# Antibody variants against ribonuclease P protein component 4

The target, ribonuclease P protein component 4 from Thermoprotei: MGFTRSKRILRDLVIQRIHILRDLSHEAIRRGDVELALVASSMIFRLSMRNSVRLPKEIKRGFCKKCRAPLIPGLTAMVRLRRKGSRKLRIVTCLLCWNIHRLELKQG

The starting antibody Fv: VH: QVQLVQSGAEVKKPGSSVKVSCKASGGSFSFLGTHWVRQAPGQGLEWIGRIVPLIDDINYNQKFKGRATITADKSTSTAYMELSSLRSEDTAVYYCARPVLGRLVSLDYWGQGTLVTVSS VL: QIQLTQSPSSLSASVGDRVTITCSASSSVTYTYWYQQKPGKAPKAWIYYTSNLYSGVPSRFSGSGSGTDYTLTISSLQPEDFATYYCQQFYDYTLTFGGGTKVEIK

Computed backbone of the complex, before any changes:
């Protein structure tokens, strides 16, 4: 009982910290401090691994798989929508390392 | 204000190499990328490649792969482009250029250019 | 690698004329970028993301296009617009430039 509650509290604190670091990373890019943004993103991934806390997909998809930069349309990322038959694809290119991320969109 | 200052003009013999430097002041050298573009006399612009020092990411135009080597020194904010096995058609003005955040694939700032003449 | 074809390669026009320069890509691109270059000088960034003017670029300049077909337009040509204009794109780890369009004033 106490162990389960303690583990849930730790996980919630880690998730809270991850969201704070994401916001810091986003704000850093908007101020032009890419080095701080990359430090914040590395801390996000380190916290996830050290505490065995799975990153929410929304958070994970917000960072480049290759260089870990936050993917911010119009600043650090170029976004393109493509149709391939009935499928809709969101193509996000990291503008720091040019790595390409493809996401199949569901209806809309 | 961002400035890109390049090394001086060079005269080289065919078969030799040239190394052009580009020192950046202002802005963030480590993550904005330094691009190299050349222009032969009376000709258009030709992209050679770029480097992003913070992430050690380097990309070359396929035409120059094997002959061009792009490097950077973060401590001096200086990028280098070395072109080997020079031929007379490599005679050109060599520019470095750099984007700004938010437009990381457009070339906002340009160096003054370095004339490299390859003649026997 | 995407090739950019600029048309025309050169033109002569009078002050006050409307001038249109085209940039055609061999396959679809997301944005084009434009540069102005005067003789003996480095290129200057002119238009980014197809249609946005850099600071200091006169409002008589405009850019438009999508897919494979892009244009730079000068609504009323001025003597200081004598220059060569280059389009540029980024795709698949490569930047490429068009061949340039030289604008001469009669």
């Amino acid at each position: 009982m106490g162990f389960t509650r303690s583990k849930r509290i730790l996980r919630d604190l880690v998730i809270q910290r991850i969201h704070i670091l994401r916001d810091l990373s986003h704000e850093a890019i908007r101020r032009g401090d890419v080095e701080l943004a990359l430090v914040a993103s590395s801390m996000i991934f380190r916290l996830s691994m050290r505490n065995s806390v799975r990153l929410p997909k929304e958070i994970k998809r917000g960072f480049c798989k290759k260089c870990r930069a936050p993917l911010i349309p119009g600043l650090t990322a170029m976004v393109r929508l493509r149709r391939k038959g009935s499928r809709k694809l969101r193509i996000v290119t990291c503008l720091l390392c040019w790595n390409i991320h493809r996401l199949e969109l569901k209806q809309g | 204000q961002v400035q890109l200052v390049q090394s001086g003009a060079e005269v080289k013999k065919p078969g030799s190499s040239v190394k052009v430097s580009c020192k950046a002041s202002g802005g963030s050298f480590s993550f904005l990328g330094t691009h190299w573009v050349r222009q032969a006399p009376g000709q258009g612009l030709e992209w050679i490649g770029r480097i992003v020092p913070l992430i050690d990411d380097i990309n070359y135009n396929q035409k120059f792969k094997g002959r061009a080597t792009i490097t950077a020194d973060k401590s001096t904010s200086t990028a280098y482009m070395e072109l080997s096995s020079l031929r007379s058609e490599d005679t050109a003005v060599y520019y470095c250029a750099r984007p700004v955040l938010g437009r990381l694939v457009s070339l906002d700032y340009w160096g003054q250019g370095t004339l490299v003449t390859v003649s026997s | 690698q995407i090739q950019l074809t600029q048309s025309p390669s050169s033109l002569s026009a009078s002050v006050g004329d409307r001038v249109t320069i085209t940039c055609s890509a061999s396959s679809s691109v997301t944005y084009t970028y434009w540069y102005q270059q005067k003789p003996g000088k480095a290129p200057k960034a002119w238009i980014y993301y197809t249609s946005n003017l850099y600071s200091g670029v006169p409002s008589r300049f405009s850019g438009s296009g999508s897919g494979t077909d892009y244009t730079l337009t000068i609504s009323s040509l001025q003597p200081e617009d004598f220059a060569t204009y280059y389009c540029q794109q980024f795709y698949d780890y490569t930047l490429t430039f068009g061949g340039g369009t030289k604008v001469e004033i009669k």

The site centres on target W98, which is surrounded by heavy-chain H35, W47, R50, N59 and V105 and light-chain F90, Y93 and L95. The heavy chain also covers the target loop from L95 to C97 and a helix bearing V34, E35 and L38, while the light chain reaches a target strand at M78 and R80. Numbering is sequential along each chain.

All structures and binding outcomes here are computed predictions, and none is an experimental measurement. Each round modifies the running best, initially the starting Fv.

## 1. Heavy-chain D57N + light-chain Y93R

Heavy-chain D57 forms a salt bridge with target K66 and touches C97, while light-chain Y93 lies against target W98. With both substituted, predicted affinity increases, and this variant becomes the running best.

The asparagine keeps target C97 but gives up the salt bridge. The arginine still lies along target W98 and adds a hydrogen bond to its backbone. Nearby, light-chain F90 takes over from Y31 against target M78, and light-chain T30 loses its bond to target R80. The new backbone bond may outweigh the losses, but neither substitution can be credited alone.

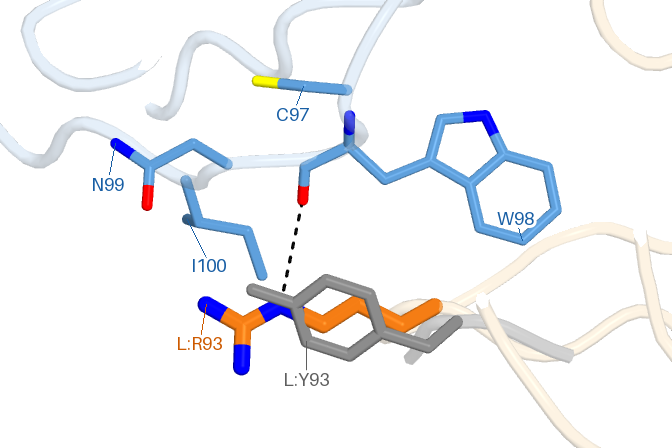
Light-chain Y93R beside target C97, W98, N99 and I100, with the old side chain gray, the new one orange and target residues blue. Throughout, dashed lines are the polar contacts of just the one model drawn; some don't hold up in repeat predictions, and the text doesn't count them.

## 2. Heavy-chain N59Y + light-chain Y31H

Heavy-chain N59 rests on target W98, and light-chain Y31 now only grazes target M78. When both are replaced, predicted binding persists about unchanged, so the running best stays.

The new tyrosine hydrogen-bonds to the backbone of target C97, the histidine finds no stable partner, and heavy-chain V105 leaves target W98. Gains and losses may simply cancel.

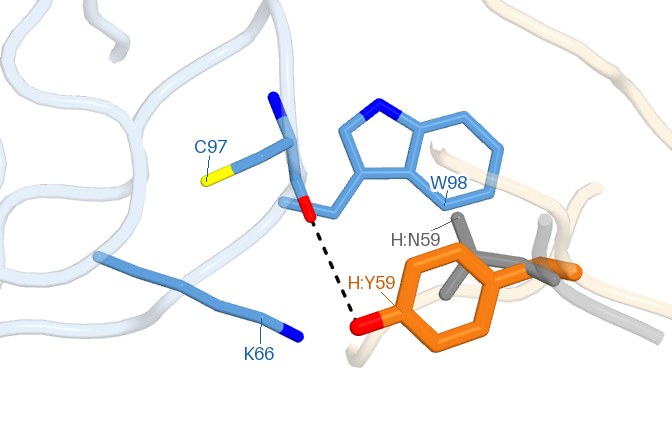
Heavy-chain N59Y with target K66, C97 and W98.

## 3. Heavy-chain R50M

R50, in heavy-chain CDR-H2, lies against target W98 and hydrogen-bonds to the backbone of target L96. With methionine here, modelled affinity holds steady, and the running best keeps arginine.

Methionine preserves the packing, while heavy-chain N57 picks up the bond to target L96. A long, flexible side chain seems sufficient, even without a charge.

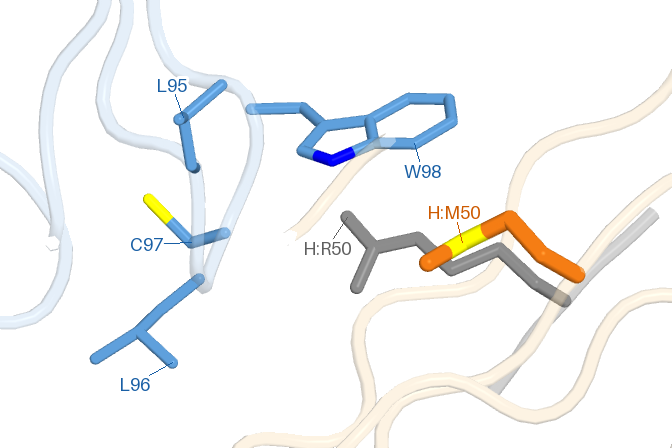
Heavy-chain R50M with target L95, L96, C97 and W98.

## 4. Heavy-chain R50I

Isoleucine now replaces the same arginine beside target L96 and W98. Predicted affinity decreases sharply relative to the running best, and the variant is dropped.

The complex has no reliable predicted arrangement, so there are no contacts to read. Isoleucine branches close to the backbone and may fit poorly where unbranched arginine and methionine can bend into place.

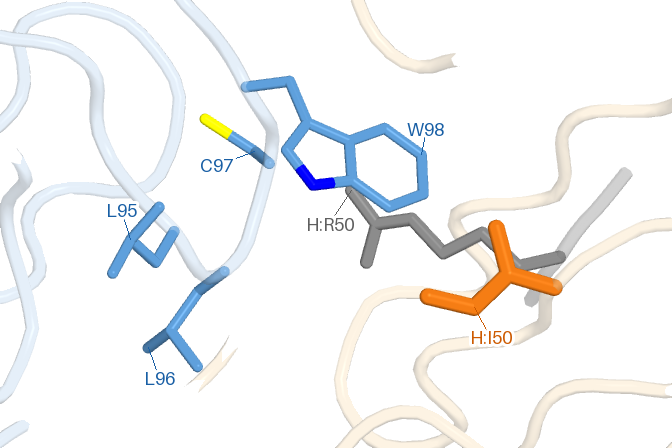
Heavy-chain R50I with target L95, L96, C97 and W98.

## 5. Heavy-chain R50Y

This substitution puts an aromatic ring where arginine meets target L96 and W98. Binding is expected to weaken greatly, so arginine stays.

Again the antibody cannot be placed with confidence. A rigid ring plausibly crowds the space around target W98, which suggests that length alone is not enough.

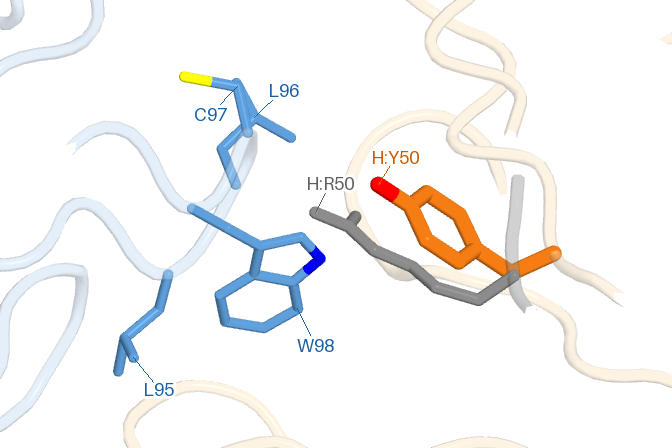
Heavy-chain R50Y with target L95, L96, C97 and W98.

## 6. Heavy-chain V105P

V105, in heavy-chain CDR-H3, sits against target W98. With proline in its place, predicted affinity rises, and the substitution is carried forward.

The proline itself only brushes target M78 and L95. However, light-chain T30 now meets target M78, and light-chain F90 reaches target L95. The benefit may be indirect, with proline restricting the loop backbone and letting the light chain settle closer.

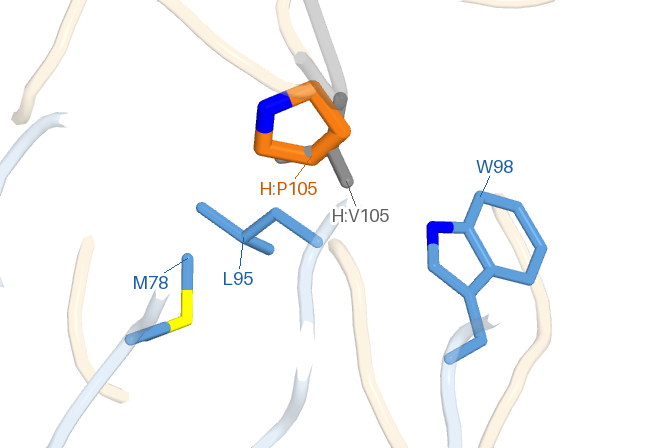
Heavy-chain V105P with target M78, L95 and W98.

## 7. Heavy-chain G102E

In the running best, heavy-chain G102 of CDR-H3 only skims the target loop at G74 and L75. The glutamate variant roughly matches it in predicted affinity and is not retained.

Glutamate makes glancing contact with target L75 and gains no salt bridge, while heavy-chain L54 loses target L38. The added charge probably remains in solvent.

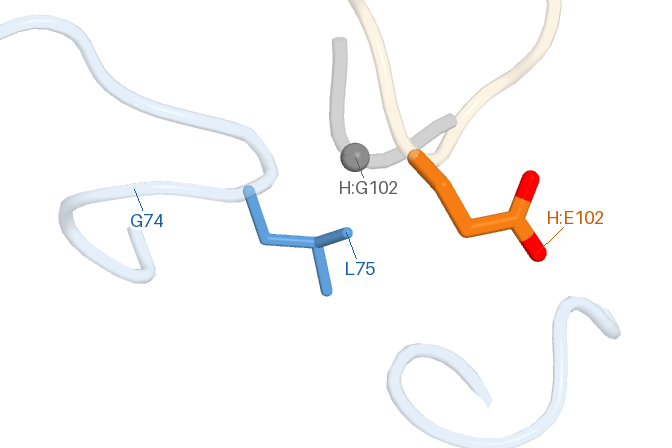
Heavy-chain G102E with target G74 and L75.

## 8. Heavy-chain G102H

Histidine replaces the same glycine near target G74 and L75. Computed binding stays much the same, and glycine remains.

The ring makes the same marginal contacts. Together with the glutamate result, this suggests room for a side chain but little for it to grip.

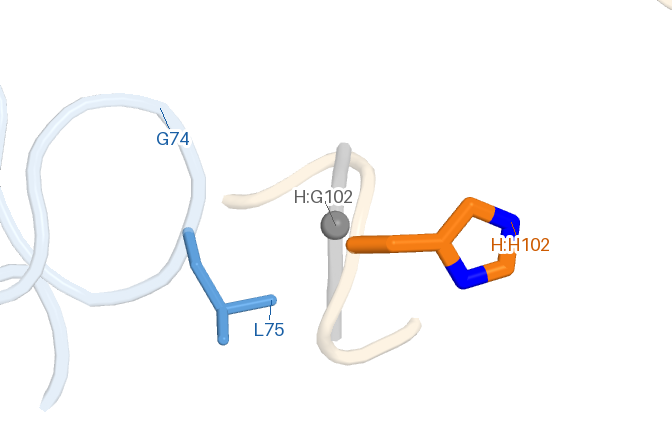
Heavy-chain G102H with target G74 and L75.

## 9. Heavy-chain R50V + N57W

Heavy-chain R50 engages target L96 and W98, and its CDR-H2 neighbour N57 touches target C97. With this pair of substitutions, predicted affinity falls steeply, and neither is kept.

Both new residues contact target W98, and the tryptophan also covers target C97. Yet the backbone bond to target L96 is gone, and heavy-chain N59 comes off target W98. Valine branches like isoleucine and may share its difficulty, though the bulky tryptophan could also be responsible.

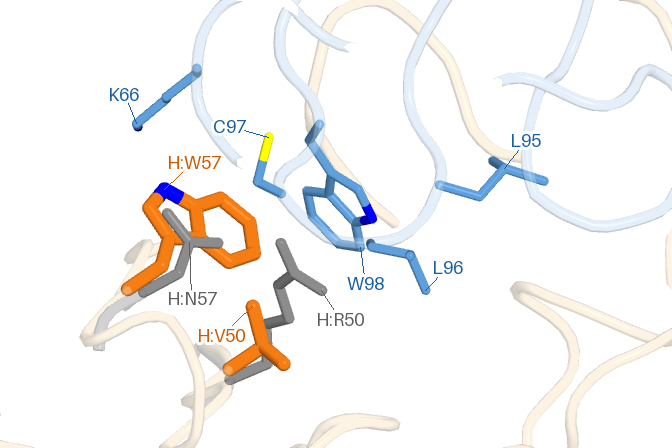
Heavy-chain R50V + N57W with target K66, L95, L96, C97 and W98.

## 10. Heavy-chain L104F

L104, in heavy-chain CDR-H3, makes a hydrophobic contact with target L95. The phenylalanine variant is predicted to bind about as well as the running best, which stands.

The ring keeps that contact and reaches target W98, and heavy-chain L32 also meets target L95. But the light-chain contacts gained in round 6 disappear, so the extra bulk seems only to redistribute the packing.

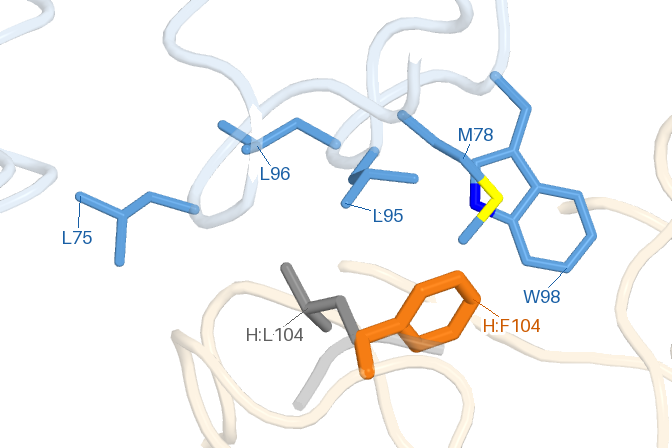
Heavy-chain L104F with target L75, M78, L95, L96 and W98.

## 11. Heavy-chain G102E + light-chain T30S

Heavy-chain G102 skims target G74 and L75, and light-chain T30, in CDR-L1, rests on target M78. When both substitutions are applied, binding is expected to remain level, and neither goes forward.

Serine maintains the contact with target M78, while glutamate again only grazes target L75. The threonine methyl group appears dispensable.

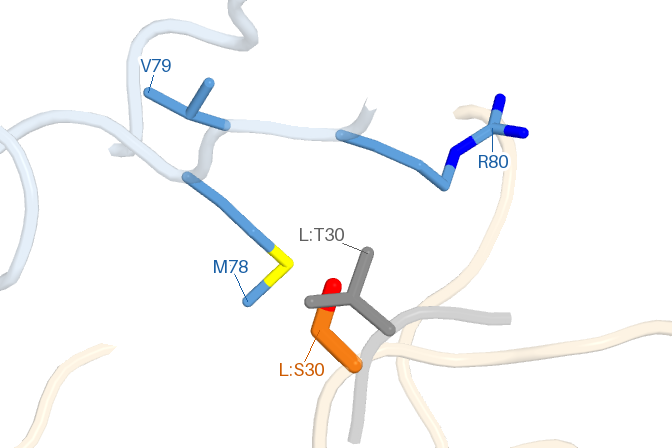
Light-chain T30S with target M78, V79 and R80.

## 12. Light-chain F90T

F90, in light-chain CDR-L3, spans target M78, T93, L95 and W98. With threonine here, modelled affinity falls a long way, and phenylalanine is retained.

Threonine reaches only target M78 and W98. Heavy-chain H35 and W47 also lose target W98, and heavy-chain R50 loses its backbone bond. New contacts at target I29, L38 and K66 do not compensate. The ring probably both fills a hydrophobic space and helps seat target W98 against the heavy chain.

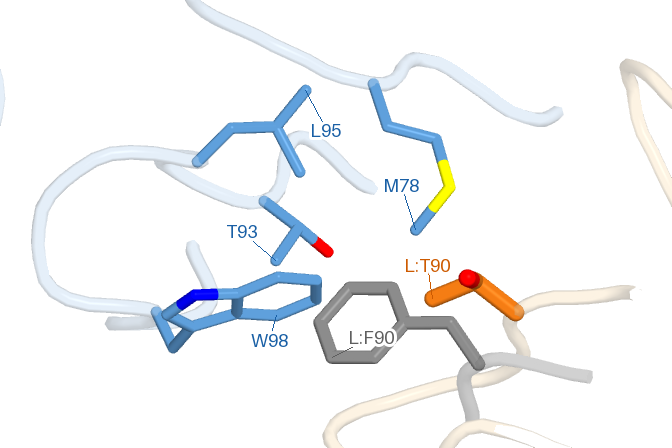
Light-chain F90T with target M78, T93, L95 and W98.

## 13. Light-chain F90D + L95T

Light-chain F90 covers that same patch, and light-chain L95 also borders target W98. Predicted affinity for the double variant is greatly decreased, and it is set aside.

No dependable binding geometry emerges. Burying aspartate among nonpolar residues is likely to be costly, although its effect cannot be separated from that of the threonine.

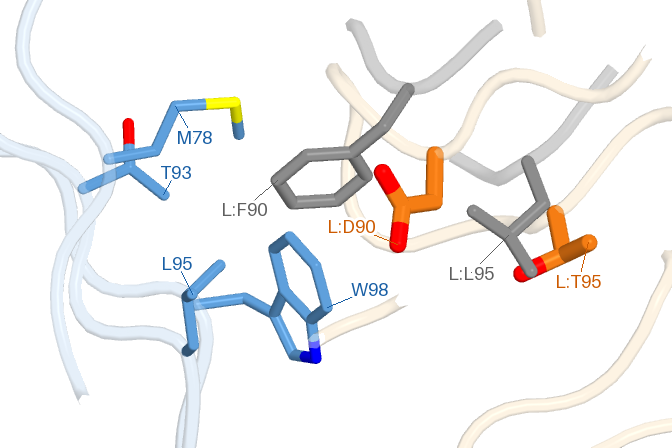
Light-chain F90D + L95T with target M78, T93, L95 and W98.

## 14. Light-chain T30S

Light-chain T30, against target M78, now changes to serine on its own. Predicted binding is essentially unchanged, and threonine stays.

This time serine only brushes target M78 and R80, while heavy-chain L101 gains target I29. As in round 11, little seems to depend on the methyl group.

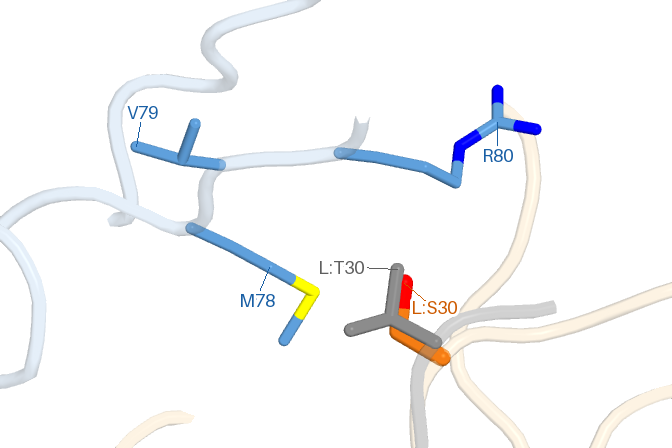
Light-chain T30S with target M78, V79 and R80.

## 15. Light-chain L95V

This substitution shortens the CDR-L3 leucine that borders target W98. Computed affinity holds steady, and the running best is unaltered.

Valine still reaches the tryptophan, and heavy-chain L101 again meets target I29. A smaller aliphatic residue appears adequate here.

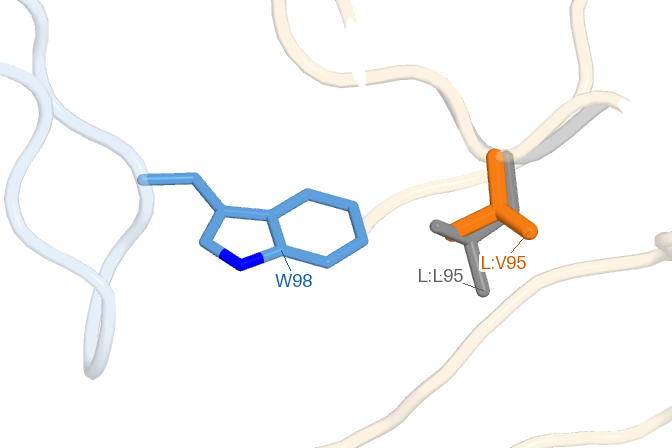
Light-chain L95V with target W98.

## 16. Heavy-chain F31S

F31, in heavy-chain CDR-H1, leans on V34 of the target helix. The serine variant shows increased predicted affinity and becomes the running best.

Serine still touches target V34, and heavy-chain L101 gains target I29. That contact also appears in rounds 12, 14 and 15 without a net benefit, so the contacts do not explain the result. Perhaps a small polar residue is easier to accommodate at this edge.

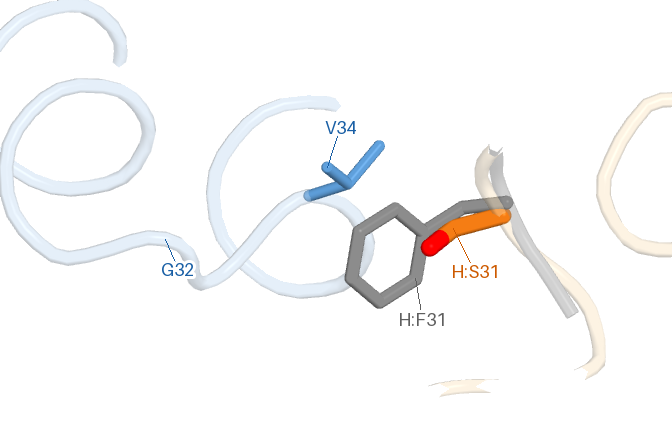
Heavy-chain F31S with target G32 and V34.

## 17. Light-chain Y33F + F90R

Light-chain Y33, in CDR-L1, lightly touches target M78, while light-chain F90 spans target M78, T93, L95 and W98. When both are substituted, binding is predicted to weaken, and the variant is dropped.

The new phenylalanine has no lasting target contact, and arginine keeps only target W98. Heavy-chain H35, W47 and R50 lose their packing on that tryptophan, although heavy-chain P105 and light-chain D92 gain contact with it. The resemblance to round 12 points to the missing ring at light-chain position 90, but Y33F may contribute.

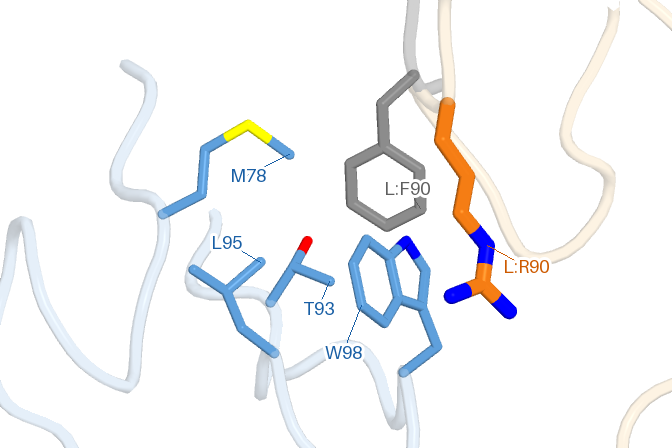
Light-chain F90R with target M78, T93, L95 and W98.

## The overall best and what the target wants

The best design carries heavy-chain F31S + D57N + V105P and light-chain Y93R. It is predicted to bind far better than the start, with a confidently modelled interface.

Its sequence: VH: QVQLVQSGAEVKKPGSSVKVSCKASGGSFSSLGTHWVRQAPGQGLEWIGRIVPLIDNINYNQKFKGRATITADKSTSTAYMELSSLRSEDTAVYYCARPVLGRLPSLDYWGQGTLVTVSS VL: QIQLTQSPSSLSASVGDRVTITCSASSSVTYTYWYQQKPGKAPKAWIYYTSNLYSGVPSRFSGSGSGTDYTLTISSLQPEDFATYYCQQFYDRTLTFGGGTKVEIK

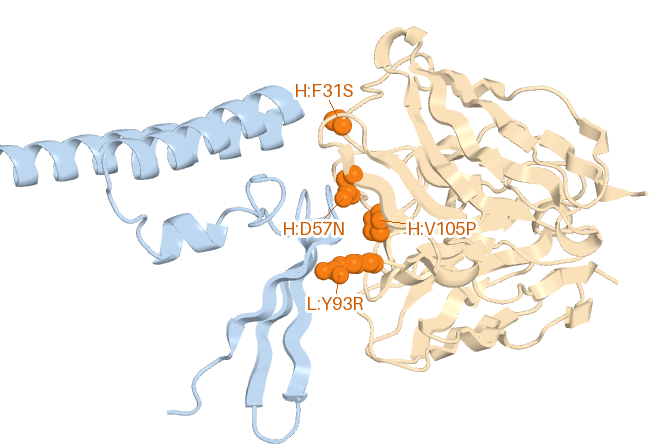
The whole final complex, with the target pale blue, the binder pale orange and side chains that differ from the start as orange spheres.

The predictions favor enclosing target W98 between both chains, using heavy-chain H35, W47, R50 and N59 and light-chain F90, R93 and L95. Among the residues tried, they prefer phenylalanine at light-chain 90 and a long, flexible arginine or methionine at heavy-chain 50. Leucine or valine serves at light-chain 95. Heavy-chain L54, I55 and L104 extend the hydrophobic contact over the target helix and loops.

They also favor a small serine at heavy-chain 31, proline at heavy-chain 105, and heavy-chain N57 together with light-chain R93, which bonds to the target backbone. Heavy-chain 102 and 104 and light-chain 30 tolerate the substitutions tried without benefit. What to avoid, on these predictions, is a beta-branched or aromatic residue at heavy-chain 50, and a small polar or charged residue in place of light-chain F90.